Researcher: Which surface of the target, a VRR-NUC domain-containing protein from Bacillota, does the binder cover? Our binder is a nanobody, numbered sequentially along the chain rather than by an antibody scheme.

Target: MLEREVEKYFKEQVENTSSYCLKFTSPGTRGVPDRIVVSDRGVFFVELKRPKGGRLSPWQRRWRKKFRDLGHEVIVIHDKEGVDDFVNCYLA

Starting design: QVQLVESGGGLVQAGGSLRLSCAASGSLSRLLSVGWYRQAPGKQRELVAVINRLGYSDYADSVEGRSTISSDNAKNTVYLQLSSLKPEDTAVYYCNAIVYDPDDGSGAYQYWGQGTQVTVSS

Structure prediction before any mutation:
């Protein structure tokens, strides 16, 4: 399963809960989380990776650590099961 | 509200191993992740390892290859197994939980344990 397929499934499942799945960028900064999810249940930062061989880059690992040091989690999701768990636990 | 209690610290010789435990209680249904931090005297607190609710884990470079973070959901406990311990691993080890509170709209809450001392003698 390709990373793009995980991304499409994620967007579809998030939007089925009437939440927004938006691209998150910081121009001039590498490795910020890929997505921000805005819902009536909260705001989440998410990195989507392919199921096999998908790993955070060194820049993404650094930013995940920085976010966590400030009390925020970057949620890493690799497959449809991870997407379903995220949606059911946090958006449903 | 979440409470975290660390245990398993102590004095160990270099090359030895320890398993640290972080027992969690309270409102855990929206737990995002548990991390282990450590703080050596005169140094800033640093992240050692993290595990999320799906079991995905990551490690600081300084302990990668000689540590394992794991969870036992039946006991609401997260473990940090440290092996091949070095004197530079001497620190107070803290567990930390990030829990999402939907009443705060955008807020993840951060909870800390009291810490457990690990001392590695040469």
């Amino acid at each position: 399963m390709l990373e793009r397929e995980v991304e499409k499934y994620f967007k579809e499942q998030v939007e089925n809960t009437s939440s927004y799945c938006l691209k998150f960028t910081s121009p001039g900064t590498r490795g910020v989380p890929d997505r921000i999810v805005v819902s009536d249940r909260g705001v989440f930062f998410v990195e989507l990776k392919r199921p096999k061989g998908g790993r955070l880059s060194p820049w993404q690992r650094r930013w995940r650590k920085k976010f966590r040091d400030l009390g925020h989690e970057v949620i890493v999701i690799h497959d449809k099961e991870g997407v379903d768990d995220f949606v059911n636990c946090y958006l449903a | 509200q979440v409470q975290l209690v660390e245990s398993g610290g102590g004095l160990v010789q270099a090359g030895g191993s320890l398993r640290l435990s972080c027992a969690a209680s309270g409102s855990l249904s929206r737990l995002l992740s548990v991390g282990w931090y450590r703080q050596a005297p005169g140094k800033q607190r640093e992240l050692v390892a993290v595990i999320n609710r799906l079991g995905y884990s990551d490690y600081a470079d300084s302990v990668e290859g000689r540590s394992t973070i794991s969870s036992d959901n039946a006991k609401n406990t997260v473990y940090l197994q440290l092996s091949s311990l070095k004197p530079e691993d001497t620190a107070v080890y803290y567990c930390n939980a990030i829990v999402y509170d939907p009443d705060d709209g955008s807020g993840a809450y951060q909870y800390w344990g009291q810490g457990t001392q690990v001392t590695v003698s040469s």

Modeller: It covers the target's arginine-rich helix around R61 and R68, the loop and strand from G71 to H78, the stretch from R41 to F44, and the helix ending at Y90. Every structure and outcome here is computed, and none is measured in an assay.

Researcher: How does S33->R, in CDR1, fare against the starting design?

Modeller: It is predicted to fare worse. The serine hydrogen-bonds to target R68 and E73, while the arginine variant cannot be placed reliably. A long positive side chain may fit poorly beside R68. The start remains the incumbent, our best design so far.

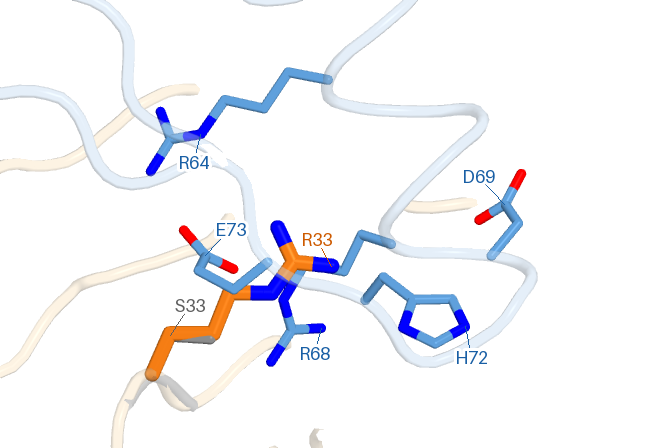
S33->R overlaid on the earlier pose near target R68 and E73, with the old side chain gray, the new one orange and target residues blue. Here and below, any dashes link polar atoms that lie close in one sampled model; the text counts only contacts that most of the models share.

Researcher: Is binding lower or higher after Y100->Q, in CDR3?

Modeller: Higher, by prediction, and this becomes the incumbent. The tyrosine lies against target R41, G42 and F44 and hydrogen-bonds to the R41 and V43 backbones. Glutamine keeps only the V43 bond and F44 contact, while binder R30 takes up the R41 backbone. Perhaps the slimmer side chain lets neighbouring loops settle better.

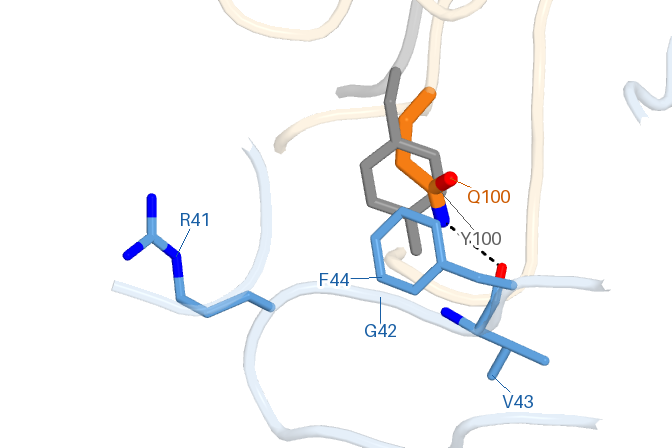
Y100->Q beside target R41, G42, V43 and F44.

Researcher: Is D58->Y in CDR2, together with I98->S in CDR3, worth pursuing?

Modeller: No, predicted binding is far worse, and the pose is uncertain. The pair removes the aspartate's salt bridge to target R61 and the isoleucine's packing against R68, G71 and H72. Either loss could be responsible.

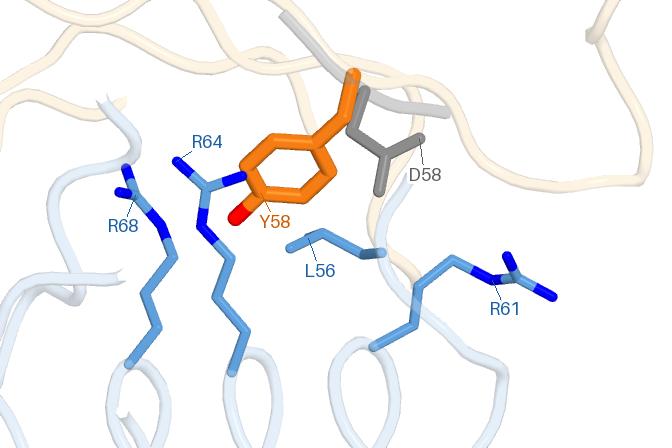
D58->Y near target R61, R64 and R68.

Researcher: Would L32->P, in CDR1, hurt how the binder sticks?

Modeller: No real effect is predicted, so the incumbent stays. Leucine rests against target F44, E73 and Y90, whereas proline makes no lasting contact. Binder Y37 and L47 now lean on target R68, which may compensate.

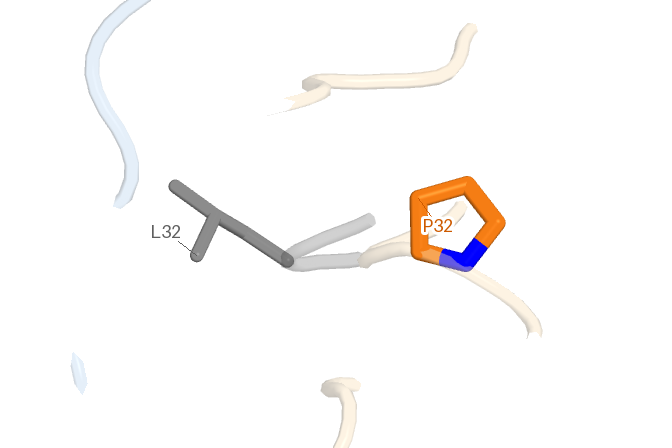
L32->P with the old binder overlaid on the new pose and no target residue near enough to draw.

Researcher: Before I put L54->N in CDR2 with I98->R on the order sheet, do they hurt binding?

Modeller: Yes, predicted binding suffers badly, and no dependable pose emerges. L54 nestles against target I77, D85 and F86, a largely greasy patch that probably suits asparagine less. Arginine at 98 would bring positive charge beside target R68. Their effects cannot be separated here.

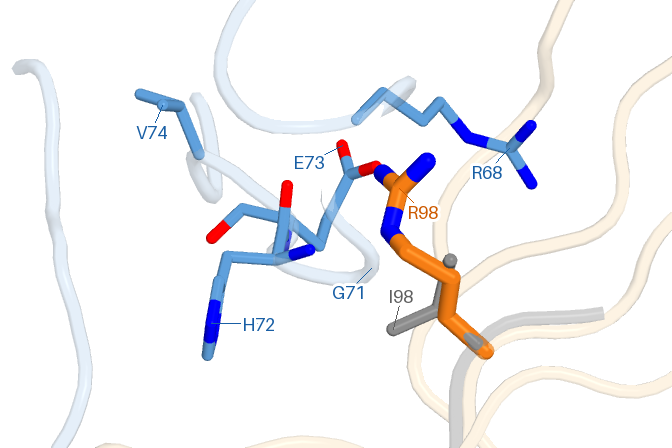
I98->R overlaid on the earlier pose near target R68, G71, H72 and E73.

Researcher: Is it true that S33->N with A108->T, in CDR3, leaves binding unaffected?

Modeller: No, it is expected to drop, and the pose is unresolved. A108 only grazes target G71 and H72, while S33 bonds to R68 and E73. Both larger replacements at 33 accompany losses, suggesting limited room, although the threonine may contribute here.

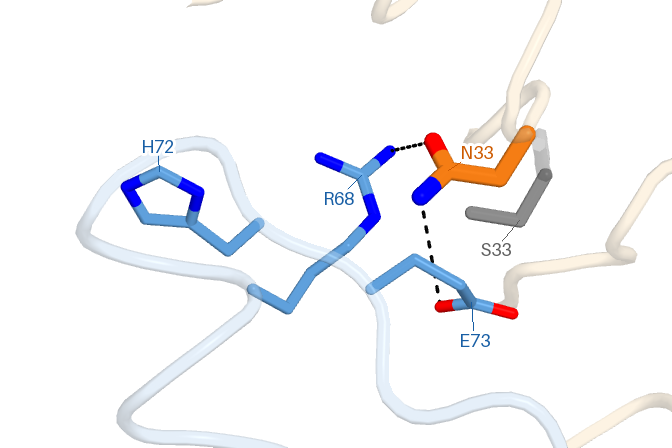
S33->N beside target R68, H72 and E73.

Researcher: How does D103->G, in CDR3, compare with the incumbent?

Modeller: It is predicted to fare better and is carried forward. Neither residue holds a contact with the target, so contacts do not explain the gain. Glycine removes a charge and allows more backbone shapes, which might help the loop.

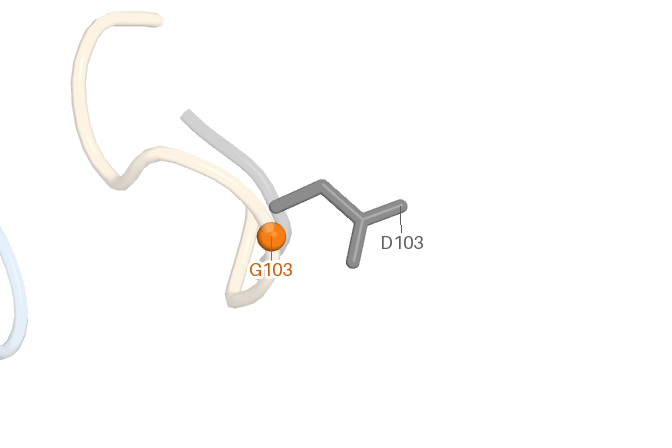
D103->G, with no target residue near enough to draw.

Researcher: Does Y109->R, also in CDR3, lower or raise binding?

Modeller: It raises predicted binding and joins the incumbent. Tyrosine has no persistent contact, and arginine just brushes target G71. Elsewhere, binder L32 gains contact with target F44, and binder D58 forms a salt bridge with target R55, so the benefit may be indirect.

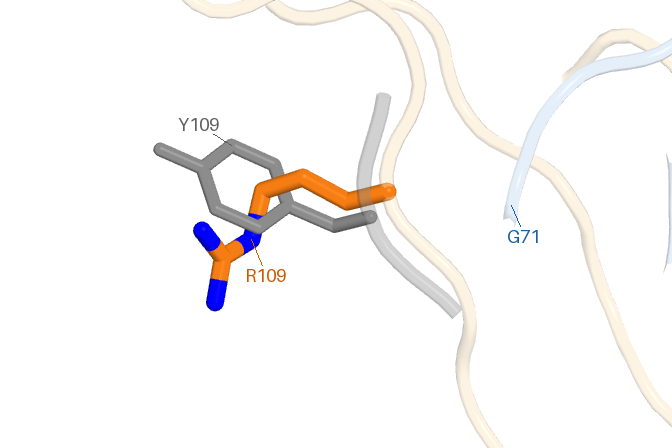
Y109->R beside target G71.

Researcher: Is G35->R, in CDR1, worth pursuing?

Modeller: No, it is computed to bind far worse, with no trustworthy pose. The glycine lightly touches target R68. An arginine there probably crowds that residue and repels its charge.

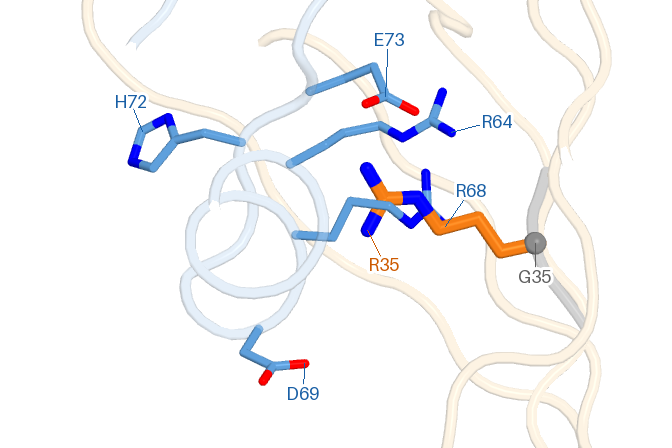
G35->R overlaid on the earlier pose near target R64, R68 and D69.

Researcher: Would N52->T and Y56->D, both in CDR2, hurt binding?

Modeller: No, they are predicted to help, and both enter the incumbent. Position 52 exchanges a hydrogen bond to the target's V76 backbone for packing against E73. Position 56 gives up target L56 and H78, keeps V76 and gains a salt bridge to R64. Binder D58 also reaches target R68. More acid facing the arginine-rich helix is a plausible reason, but this step isolates neither substitution.

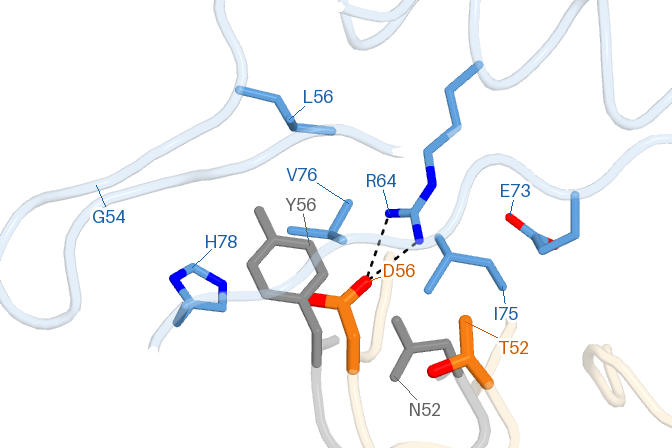
Y56->D and N52->T near target L56, R64, E73, V76 and H78.

Researcher: Before I order R30->G, in CDR1, does it hurt binding?

Modeller: No, it is essentially neutral in the prediction, and the incumbent stands. The arginine's hydrogen bond to the target's R41 backbone disappears, and glycine only skims Y90. That bond appears dispensable.

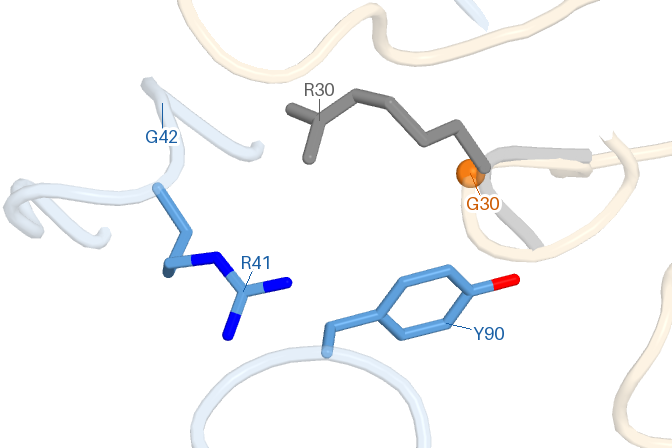
R30->G near target R41, G42 and Y90.

Researcher: Is it true that I98->S alone leaves binding unaffected?

Modeller: No, predicted binding drops. Isoleucine fits against target R68, G71 and H72, and serine keeps none of these contacts. The bridge from binder D58 to target R68 also goes. The isoleucine's nonpolar bulk seems to support the surrounding interface.

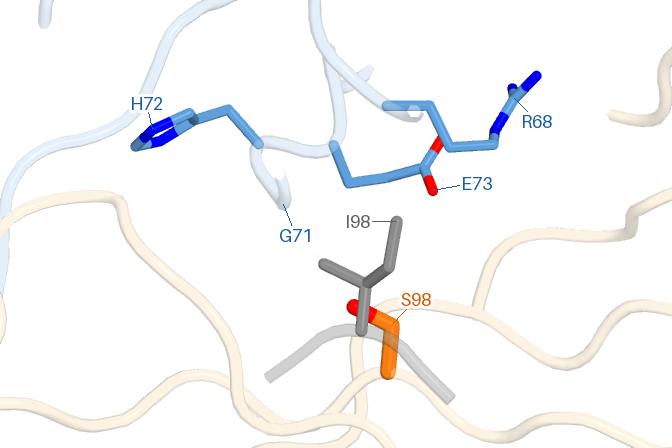
I98->S beside target R68, G71, H72 and E73.

Researcher: How does L32->P fare on the present incumbent?

Modeller: Worse, according to the prediction. Proline again gives up target F44, E73 and Y90, and binder L31 again loses its backbone bond to Y90. This time binder V50 also leaves target R68. The substitution was neutral earlier, so its cost apparently depends on the rest of the design.

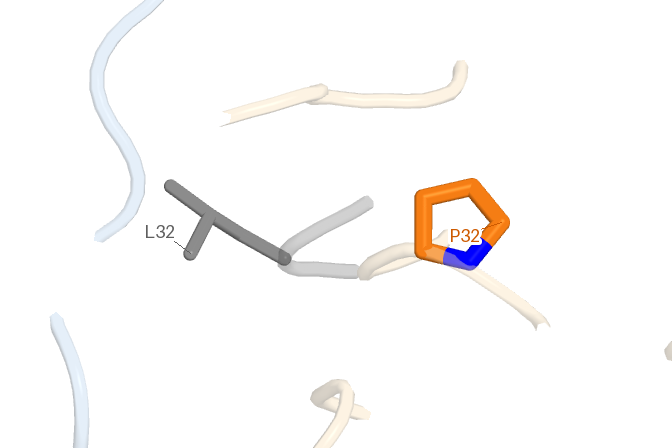
L32->P with the old binder overlaid on the new pose and no target residue close enough to show.

Researcher: Is binding lower or higher with D58->E and A108->S?

Modeller: Neither; predicted binding is essentially the same, so the incumbent stays. Glutamate keeps the aspartate's salt bridges to target R61, R64 and R68, and neither residue at 108 engages the target. Charge seems to matter more than length at 58.

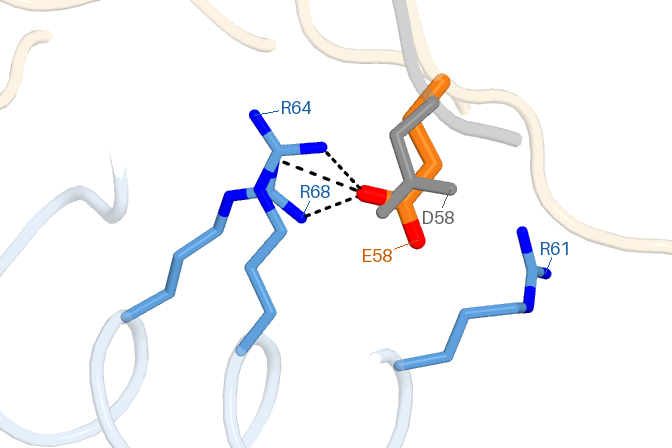
D58->E facing target R61, R64 and R68.

Researcher: Is Q100->Y, restoring the original residue, worth pursuing?

Modeller: No, it is predicted to bind far worse. Both residues touch target G42 and F44 and bond to the V43 backbone, so local contacts do not explain it. Elsewhere, binder L32 loses target F44, binder D58 loses target R68, and binder I98 loses target H72. The ring may shift the binder's seating.

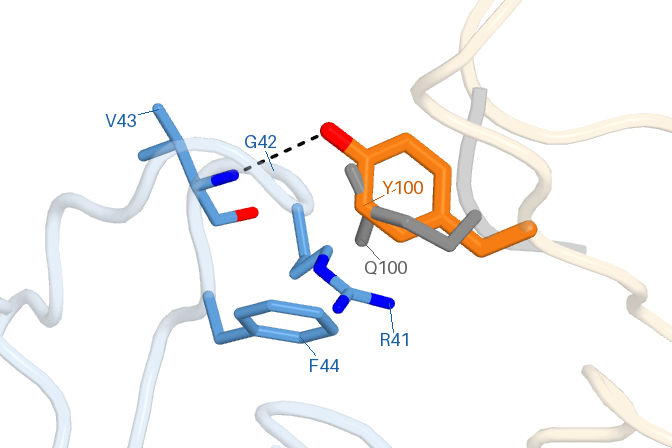
Q100->Y beside target R41, G42, V43 and F44.

Researcher: Would L32->V hurt how the binder sticks?

Modeller: Yes, it is predicted to hurt. Valine keeps target E73 and Y90 but touches I75 instead of F44, and binder I98 loses target H72. Leucine's longer reach probably suits this patch in the current design.

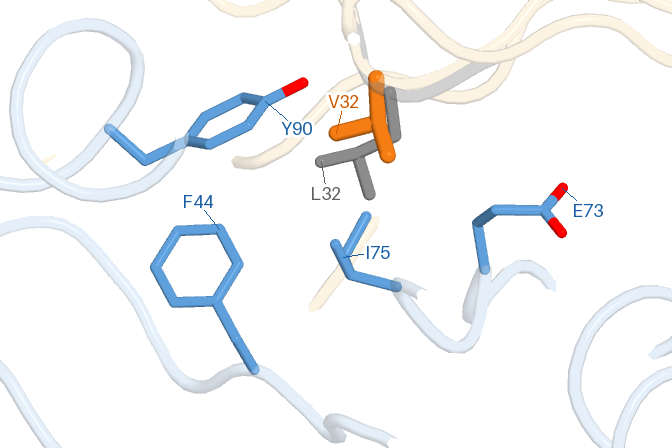
L32->V among target F44, E73, I75 and Y90.

Researcher: Before D56->I with V99->Q, in CDR3, goes on the order sheet, does the pair hurt binding?

Modeller: Yes, predicted binding suffers greatly. Isoleucine lies against target V76 and H78 but cannot make the salt bridge to R64, and binder D58 loses target R68. Position 99 has no regular contact either way. I suspect the lost charge, though glutamine could disturb CDR3.

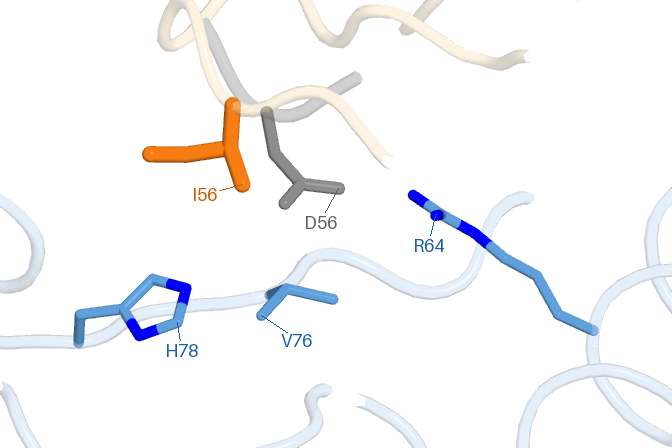
D56->I near target R64, V76 and H78.

Researcher: Is it true that I98->T leaves binding unaffected?

Modeller: No, modelled binding falls sharply. Of the isoleucine's contacts with target R68, G71 and H72, threonine retains just a faint touch on G71. It is branched like isoleucine but smaller and polar, so branching alone seems insufficient. The contacts do not explain why it costs more than serine.

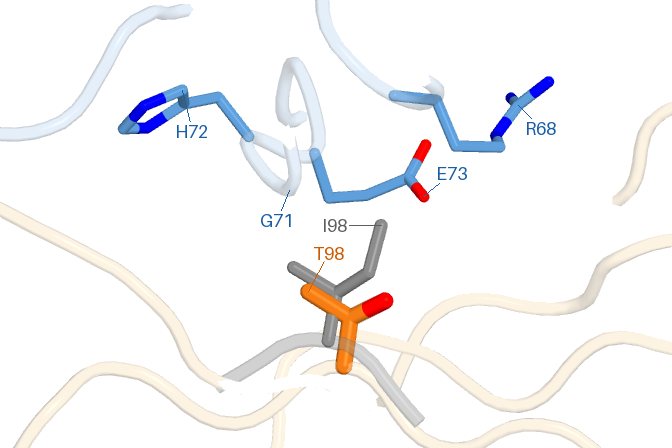
I98->T beside target R68, G71, H72 and E73.

Researcher: How do D56->N and D58->T together fare against the incumbent?

Modeller: Far worse in the prediction, with no reliable placement. The two aspartates form salt bridges to target R61, R64 and R68, which neutral replacements cannot do. Hydrogen-bonding ability is apparently no substitute for charge here, though each position's share is unknown.

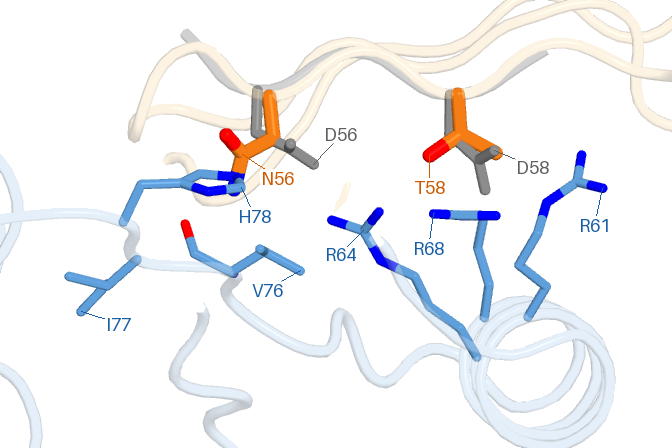
D58->T and D56->N overlaid on the earlier pose near target R61, R64, R68 and V76.

Researcher: Which design comes out best overall?

Modeller: The one carrying N52->T, Y56->D, Y100->Q, D103->G and Y109->R. It is predicted to bind far better than the start, with a confidently modelled interface.

Final design: QVQLVESGGGLVQAGGSLRLSCAASGSLSRLLSVGWYRQAPGKQRELVAVITRLGDSDYADSVEGRSTISSDNAKNTVYLQLSSLKPEDTAVYYCNAIVQDPGDGSGARQYWGQGTQVTVSS

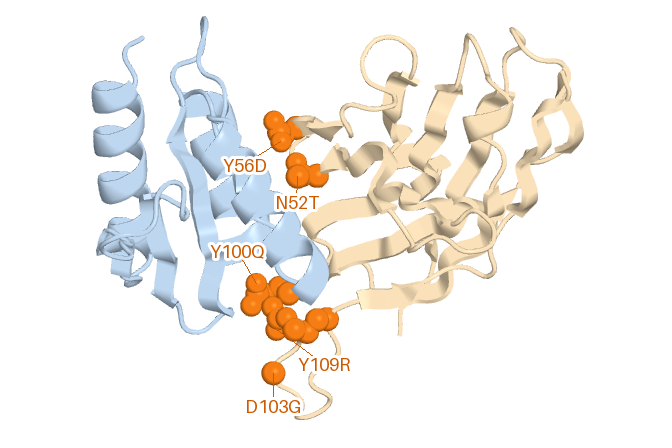
The whole final complex, with the target pale blue, the binder pale orange and side chains that differ from the start as orange spheres.

Researcher: What does this target want from a binder?

Modeller: The predictions favor acidic side chains facing the target's R61, R64 and R68: aspartate at binder position 56 and either acid at 58, alongside binder D61. They favor nonpolar bulk from binder I98 against the target's R68, G71 and H72, and from binder L32 against its F44, E73 and Y90. Binder L54 covers target F86, though its contribution is not isolated.

In CDR3, they prefer glutamine at 100 for the target's V43 backbone, glycine at 103, and arginine at 109, which in the final model hydrogen-bonds to target G71 and H72. They favor keeping binder S33 and G35 small, while position 30 tolerates losing its side chain. The things to avoid are arginine at 33 or 35, small polar residues at 98, proline or valine at 32, tyrosine at 100, and stripping the negative charge from CDR2.